# Tuning a minibinder against a release factor glutamine methyltransferase

The target was a release factor glutamine methyltransferase from Bacillota, and the starting design was a helical minibinder of 90 residues.

Target sequence: MLIREVLSEAKKQLATVNGDEHIARILLMDILQIESYQLWADLDTEMSDSDYQTFTAMLNRFVVNHEPVQYIVGFEYFCGRNLIVNEDVLIPRPETEELVYKVLETIDDYFEDYQALDVVDVGTGSGAIAVSVAAEEPRVHMWASDISEAAVAVAKRNAAEFAPGVEFLLGDMTTPFIEAGLKFDILLSNPPYIPDEETVDSLVKENEPHVALFGGNDGLRFYKQILSTASSLLKERSVLAFEIGFDQAERLVAVASEHFPDAIIRVLKDINGKDRMLFVYNNIELIGDADADA

Starting design: MELRKLLERLEKVKKNLTTLEAALEFFEDLAKEFGDFEEFKELFKEAMENFLAKNPEDKEDFKKEFKKFLKYMELRFRFRRRQRRFRRKR

Backbone model:
Amino acid sequence: MLIREVLSEAKKQLATVNGDEHIARILLMDILQIESYQLWADLDTEMSDSDYQTFTAMLNRFVVNHEPVQYIVGFEYFCGRNLIVNEDVLIPRPETEELVYKVLETIDDYFEDYQALDVVDVGTGSGAIAVSVAAEEPRVHMWASDISEAAVAVAKRNAAEFAPGVEFLLGDMTTPFIEAGLKFDILLSNPPYIPDEETVDSLVKENEPHVALFGGNDGLRFYKQILSTASSLLKERSVLAFEIGFDQAERLVAVASEHFPDAIIRVLKDINGKDRMLFVYNNIELIGDADADA
Amino acid sequence: MELRKLLERLEKVKKNLTTLEAALEFFEDLAKEFGDFEEFKELFKEAMENFLAKNPEDKEDFKKEFKKFLKYMELRFRFRRRQRRFRRKR
Repeated sequence: MLIREVLSEAKKQLATVNGDEHIARILLMDILQIESYQLWADLDTEMSDSDYQTFTAMLNRFVVNHEPVQYIVGFEYFCGRNLIVNEDVLIPRPETEELVYKVLETIDDYFEDYQALDVVDVGTGSGAIAVSVAAEEPRVHMWASDISEAAVAVAKRNAAEFAPGVEFLLGDMTTPFIEAGLKFDILLSNPPYIPDEETVDSLVKENEPHVALFGGNDGLRFYKQILSTASSLLKERSVLAFEIGFDQAERLVAVASEHFPDAIIRVLKDINGKDRMLFVYNNIELIGDADADA
Repeated sequence: MELRKLLERLEKVKKNLTTLEAALEFFEDLAKEFGDFEEFKELFKEAMENFLAKNPEDKEDFKKEFKKFLKYMELRFRFRRRQRRFRRKR
């Protein structure tokens, strides 16, 4: 059966669940161990019966069982790397890549003359933020925490491949670092921020871990927990950086101002113009016009 | 720089890239072969003019998507360029 015919058949099956045709291509590239260019160039190549049976089984996990494609292939592409994911971790989101890029820019702008940086990722999940920052900035000594032992196991596998120096502690958010007496130049977090009663997509709700999604009645529980304890973890000259929900900026600025009254606080937008990030600058003089830096 | 090899790849697959989604997916993957965003952007814009000519009723919507895509890709190239600069300084 030609790859062209397999894709045409899969398109019809995916349409029955409003699935993206891209899903079939992801599965084929994984099974055949080829890149997108090769797939598109070789549409008239025959698939072996074994590969076709594997493809059909994997496609049925998506179409019949509603399993996210990232869990089916076991990875998500994030900041230039294929990160291991499974049902024990949140699938890394494109919006979270923008946080990583802004943190790296912050290091370039405000920490260029440092020979070493101590950085922590609180609630690391798959390790997406921690591993990506540490892999891209060799001066970073990265620490990460998660309450889920299973999530830490996933993050350790990703770190072993891309950032072997990342140090992991099992525990609730900031607690293990407070107990260890550690101090950081930068604190990072993408905590669960969906309000408990909010409607979420059924694919996400049915497959991704709820401990990684829901952030209490107002979605702010974990932000408040982190911000209320963060001063004991931070050096005098320091940065906090959070991913936030698009509708949470005003309330989170208020919470951050309560705990860091002398800090400069900025809300940053994602590529789609939505509020996405909160940066708190302690004892740092910002480069350029404050209006231009937002 | 292997621009001619990249153009040969594009010509080989061009007729199979019949949807916007397929074209953007292909170019996101192809971008891994470029070291410079401006060279990638030039090739992408040239290829997309042909795509737009085949889809005149969707032209303005597709241009918006191309702009979003290029903005996203520019961020990805800045990331890669930062890494290369950092290595040279070391």

The binder lay across two patches. Its first two helices gathered around target Tyr37 and Trp40, with binder Val13, Leu17, Ala22 and Phe26 supplying nonpolar contact and Glu25 pairing with target Arg25. Its fourth helix ran past target Tyr101 and Leu104, toward the acidic Asp108, Glu136 and Glu137.

Every structure and outcome described here was computed, and none was measured in a laboratory. Each mutant was made from the best design so far, the current lead, and compared with it.

## 1. Glu21Met/Arg82Glu

Binder Glu21, in helix 2, sat near the like charge of target Asp20. Arg82, in helix 4, lay against target Leu104, formed salt bridges with Asp108 and Glu137, and hydrogen-bonded to the Glu136 backbone.

Predicted binding was reduced, and the mutant could not be placed on the target with confidence. A glutamate facing that acidic patch would plausibly be repelled, although Met21 may share the blame. The starting design remained the lead.

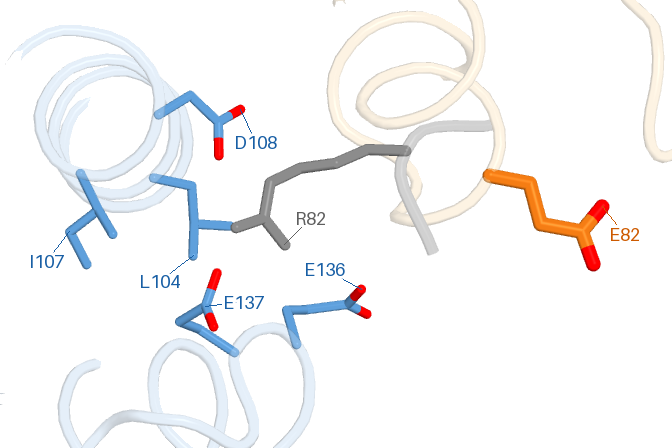
Arg82Glu near target Leu104, Asp108, Glu136 and Glu137, with the old side chain gray, the new one orange and target residues blue. In every panel, a dashed line is a polar contact in that particular model; the text follows the consensus of the predictions, so the two can differ.

## 2. Arg9Met/Lys12Tyr/Lys71Glu

In binder helix 1, Arg9 had no stable partner and Lys12 only grazed target Ala41. Lys71, in helix 4, rested against target Ile271.

This mutant ranked worse and was dropped. Again no reliable binding mode emerged, so there were no new contacts to interpret. The mutations together removed considerable positive charge, which may matter against an acidic target.

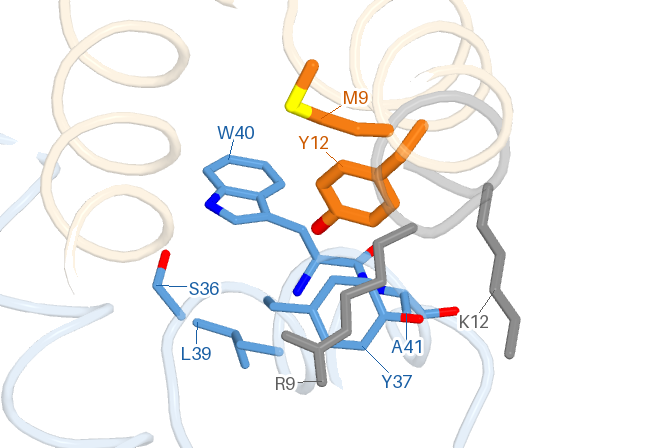
Lys12Tyr and Arg9Met, overlaid on the earlier design's pose, near target Tyr37, Trp40 and Ala41.

## 3. Arg82Asn/Arg90Glu

Binder Arg82, with its salt bridges to target Asp108 and Glu137, was exchanged for a short neutral residue. The terminal Arg90 had made no lasting contact.

Predicted binding was essentially unchanged, and the lead stayed as it was. Neither new side chain engaged the target, so the Arg82 network appeared dispensable here. If position 82 caused the trouble in mutant 1, the likelier reason was the added negative charge.

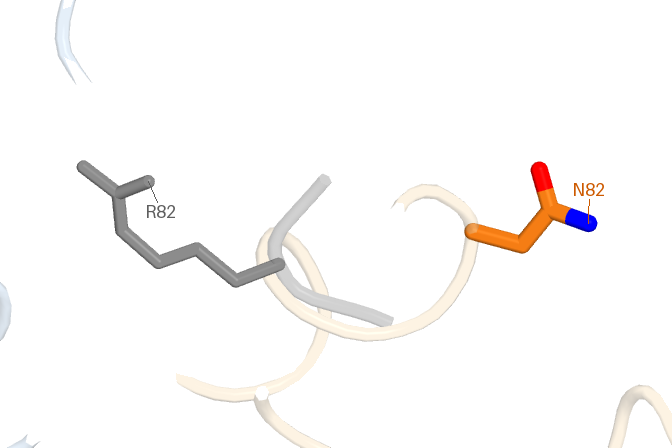
Arg82Asn, with the old binder overlaid on the new pose and no target residue close enough to draw.

## 4. Arg9Leu/Glu49Lys/Arg78Lys

Neither binder Arg9 nor Glu49, in helix 3, had a steady hold on the target. Arg78, in helix 4, just brushed target Glu105.

Predicted affinity was higher, and all three mutations were carried forward. Leu9 settled against target Tyr37, Lys78 formed a salt bridge with target Glu105, and Lys49 stayed clear of the interface. Binder Lys12 also gained contact with target Ala41 and a salt bridge to Asp42. Leucine is a natural neighbor for an aromatic ring, but its contribution could not be separated from the others.

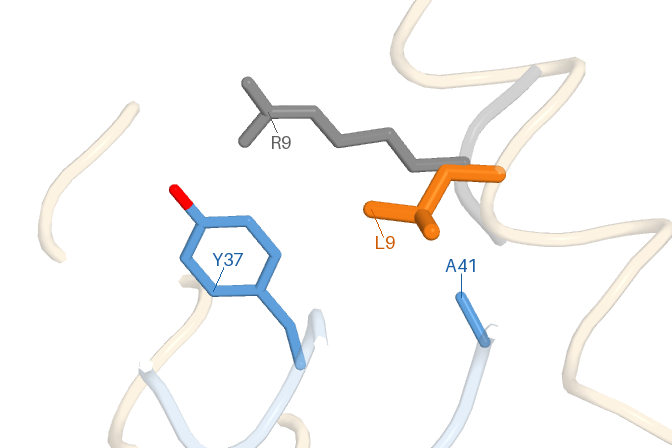
Arg9Leu beside target Tyr37 and Ala41.

## 5. Glu21Ser/Ala22Val/Arg85Trp

In the current lead, binder Glu21 was still near target Asp20 but also paired with target Arg25. Ala22 touched target Trp40, and Arg85, in helix 4, bridged to target Asp108.

The mutant was predicted to bind worse and was set aside. Val22 kept the Trp40 contact, but Ser21 and Trp85 found no partners, and binder Arg76 came away from target Tyr101. The lost salt bridges may explain the result, as may valine's poorer fit to a helix.

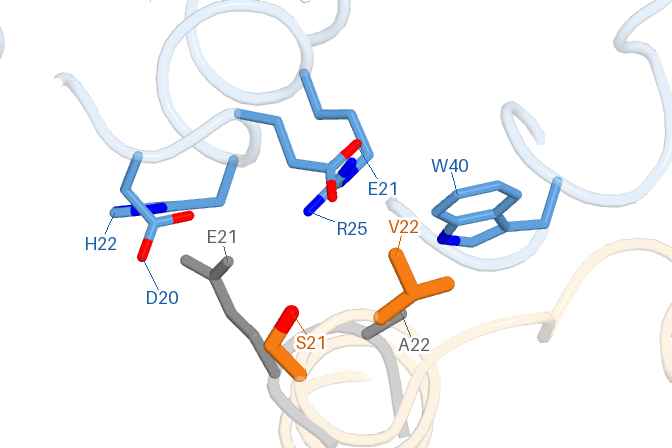
Ala22Val and Glu21Ser with target Asp20, His22, Arg25 and Trp40.

## 6. Asn16Asp/Tyr72Arg

Binder Asn16, at the end of helix 1, hydrogen-bonded to target Arg4 and the Trp40 backbone while lying against Trp40 and Leu43. Tyr72, in helix 4, leaned on target Ile271.

Predicted binding improved, making this the current lead. Asp16 kept the packing and turned the Arg4 hydrogen bond into a salt bridge, while Arg72 still reached Ile271. Binder Lys12 lost its pairing with target Asp42, and binder Arg76 its contact with target Tyr101. Adding charge opposite Arg4 with little change of shape was an attractive explanation, though Arg72 may also have helped.

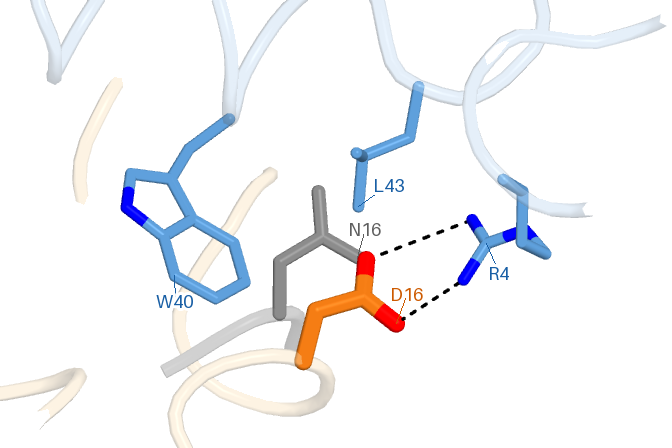
Asn16Asp among target Arg4, Trp40 and Leu43.

## 7. Lys12Arg/Phe79Met

Binder Lys12 touched target Ala41 and hydrogen-bonded to its backbone. Phe79, in helix 4, nestled among target Tyr101, Leu104 and Glu136.

The ranking hardly moved, and neither mutation was kept. Met79 reached the same neighbors, suggesting that a flexible hydrophobic side chain could stand in for the ring. Arg12 only skimmed Ala41. Elsewhere, binder Leu9 gained contact with target Ala41 and binder Lys68 with target Ile271, while the Lys78 salt bridge disappeared.

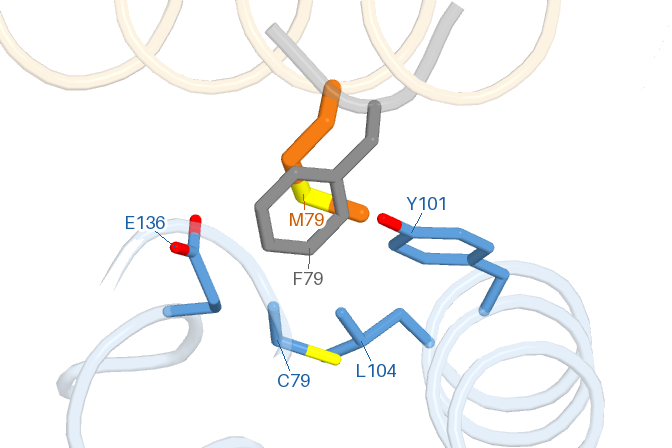
Phe79Met with target Cys79, Tyr101, Leu104 and Glu136.

## 8. Leu9Tyr/Lys78Arg

Binder Leu9 lay against target Tyr37, and Lys78 paired with target Glu105.

Predicted affinity was lower, so the current lead stood. Tyr9 touched both Tyr37 and Ala41, whereas Arg78 left Glu105 and made only glancing contact with target Asp293. Either a poorer fit for the bulky ring or the lost salt bridge could have been responsible.

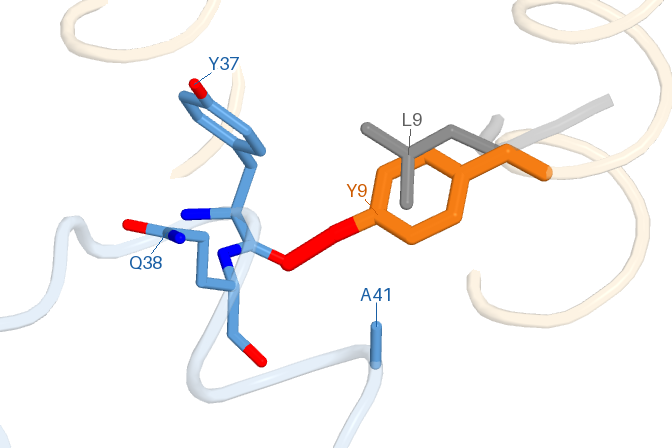
Leu9Tyr next to target Tyr37, Gln38 and Ala41.

## 9. Leu75Phe

Binder Leu75, in helix 4, sat against the ring of target Tyr101.

This mutant ranked about level with the current lead and was not adopted. Phe75 spread across target Glu97, Glu98 and Tyr101. Binder Lys78 traded its salt bridge for contact with target Tyr101, and binder Glu21 gained contacts with target Asp20 and the His22 backbone. There was evidently room for a ring, but covering acidic side chains with it probably offered little.

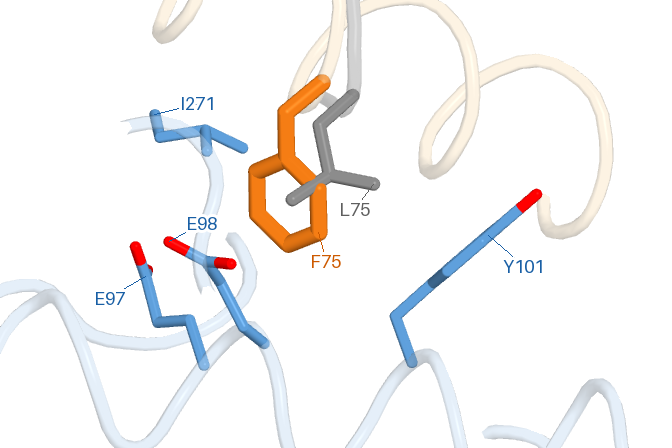
Leu75Phe with target Glu97, Glu98, Tyr101 and Ile271.

## 10. Lys32Met/Leu75Ile/Arg76Asn

Binder Lys32, in helix 2, lightly touched target Glu35 and Tyr77. Leu75 contacted target Tyr101, and Arg76 now formed a salt bridge with target Glu97.

Predicted binding fell, and the mutations were discarded. Ile75 still met Tyr101, but Met32 only grazed Tyr77 and Asn76 had no steady partner. The binder shifted, losing the salt bridges from its Lys78 and Arg85, although its Asp29 moved away from target Glu35 and gained a hydrogen bond to Ser36. Arg76 may have helped hold helix 4 in place, but it was never changed alone.

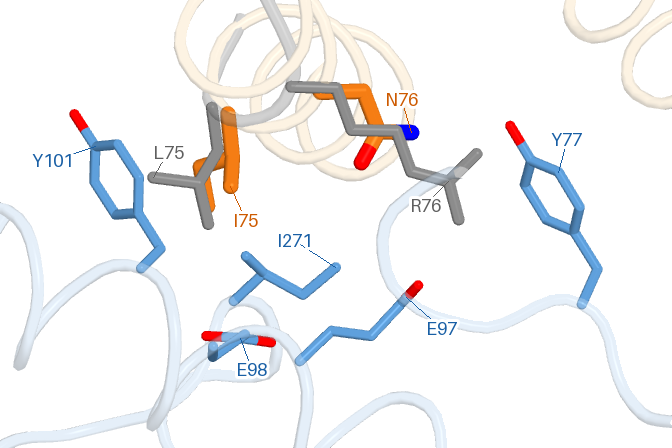
Leu75Ile and Arg76Asn near target Tyr77, Glu97, Tyr101 and Ile271.

## 11. Asp16Asn/Leu17Phe/Asp61Lys

Binder Asp16 bridged to target Arg4 and touched Trp40 and Leu43. Leu17, in the following loop, also met Trp40, while Asp61, in helix 4, had no regular target contact.

The combination ranked worse and was not carried forward. Asn16 retained the packing but lost the salt bridge, a plausible cost. Phe17 stayed on Trp40, Lys61 found no partner, and binder Leu9 picked up target Ala41.

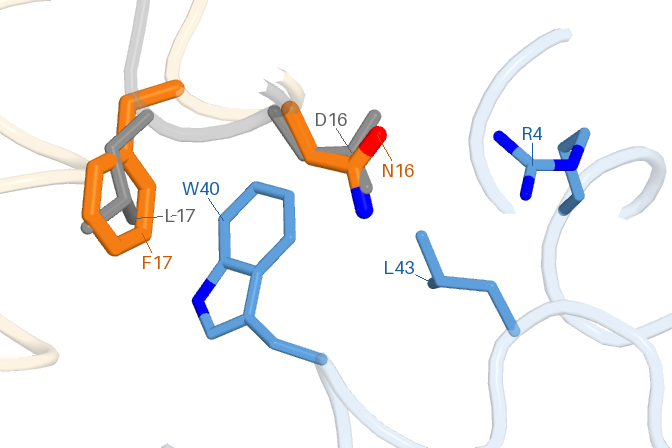
Asp16Asn and Leu17Phe with target Arg4, Trp40 and Leu43.

## 12. Leu9Arg/Asp16Asn

These mutations restored the starting residues at binder Leu9, which touched target Tyr37, and Asp16, which paired with target Arg4.

Predicted affinity dropped, leaving the current lead in place. Arg9 still lay along Tyr37. Asn16 touched target Leu43 and hydrogen-bonded to the Trp40 backbone but did not engage Arg4, and binder Lys78 lost its salt bridge. Both reversions to Asn16 had now fared worse, supporting an acid here, though neither was made in isolation.

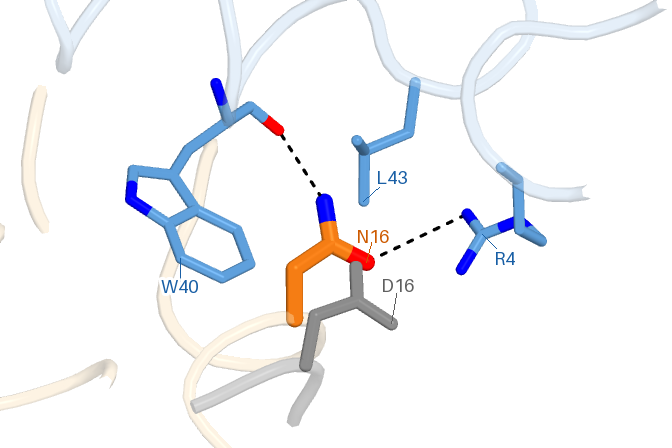
Asp16Asn beside target Arg4, Trp40 and Leu43.

## 13. Lys78Arg

Binder Lys78, the partner of target Glu105, was mutated on its own.

Predicted binding was much the same, and lysine was retained. Arg78 made the same salt bridge, so either basic residue seemed to serve. In hindsight, this pointed to Tyr9 as the likelier problem in mutant 8, and away from Lys78 as the source of the gain in mutant 4.

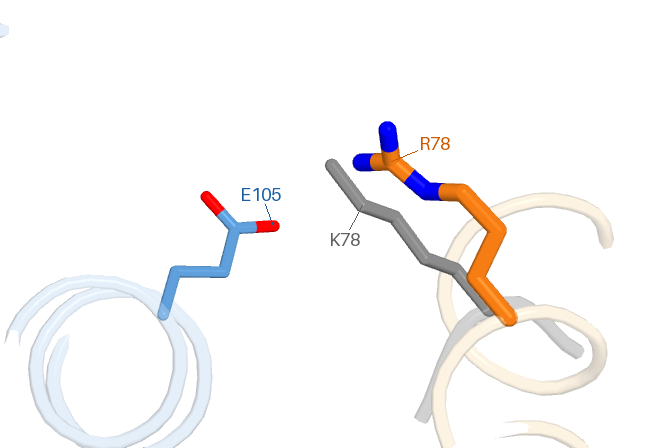
Lys78Arg opposite target Glu105.

## 14. Asp29Ser

Binder Asp29, in helix 2, lay against target Ser36 and hydrogen-bonded to the backbone of Ser36 and Tyr37, close to the like charge of target Glu35.

The mutant was predicted to bind far better and became the lead. Ser29 preserved the backbone hydrogen bonds and added packing against Tyr37, while binder Glu25 gained a hydrogen bond to target Ser36. This gain belonged to a single mutation. Most likely, the small neutral hydroxyl kept the useful bonding while relieving repulsion from Glu35 and the cost of burying a carboxylate.

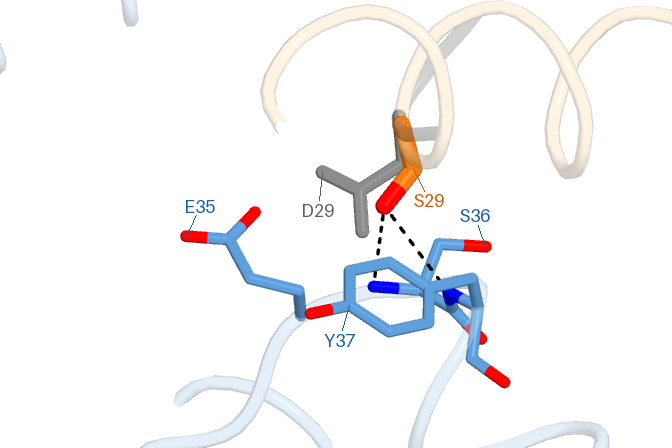
Asp29Ser with target Glu35, Ser36 and Tyr37.

## The final design and what the target wants

The best design overall was mutant 14, carrying Arg9Leu/Asn16Asp/Asp29Ser/Glu49Lys/Tyr72Arg/Arg78Lys. It ranked far better than the start, and its interface was predicted with confidence.

Final design: MELRKLLELLEKVKKDLTTLEAALEFFESLAKEFGDFEEFKELFKEAMKNFLAKNPEDKEDFKKEFKKFLKRMELRFKFRRRQRRFRRKR

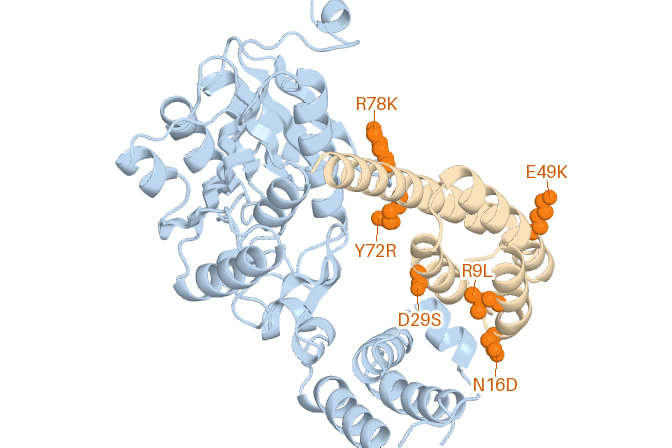
The whole final complex, with the target pale blue, the binder pale orange and side chains that differ from the start as orange spheres.

Around target Tyr37 and Trp40, the predictions favored a nonpolar surface edged with well-matched polar groups. Binder Leu9, Val13, Leu17, Ala22, Phe26 and Leu30 supplied that surface, though most were not tested individually. The clearest preference was for small, neutral serine at binder position 29, against the target backbone beside Glu35. Aspartate at 16, facing target Arg4, had more indirect support, and Glu25 paired with target Arg25 in both the starting and final designs.

Along helix 4, the predictions were consistent with hydrophobic residues at binder positions 75 and 79 covering target Tyr101 and Leu104, flanked by basic residues at 76, 78, 82 and 85 facing target Glu97, Glu105, Asp108 and Glu137. This side was fairly tolerant, accepting Phe75, Met79, Arg78 and even Asn82 with little change.

The main thing to avoid was an acid beside a target acid, as at binder position 29 and probably 82. Tyrosine at 9 also looked unfavorable, as did combinations that stripped out several salt bridges. Larger side chains that merely touched more of the target brought no predicted gain.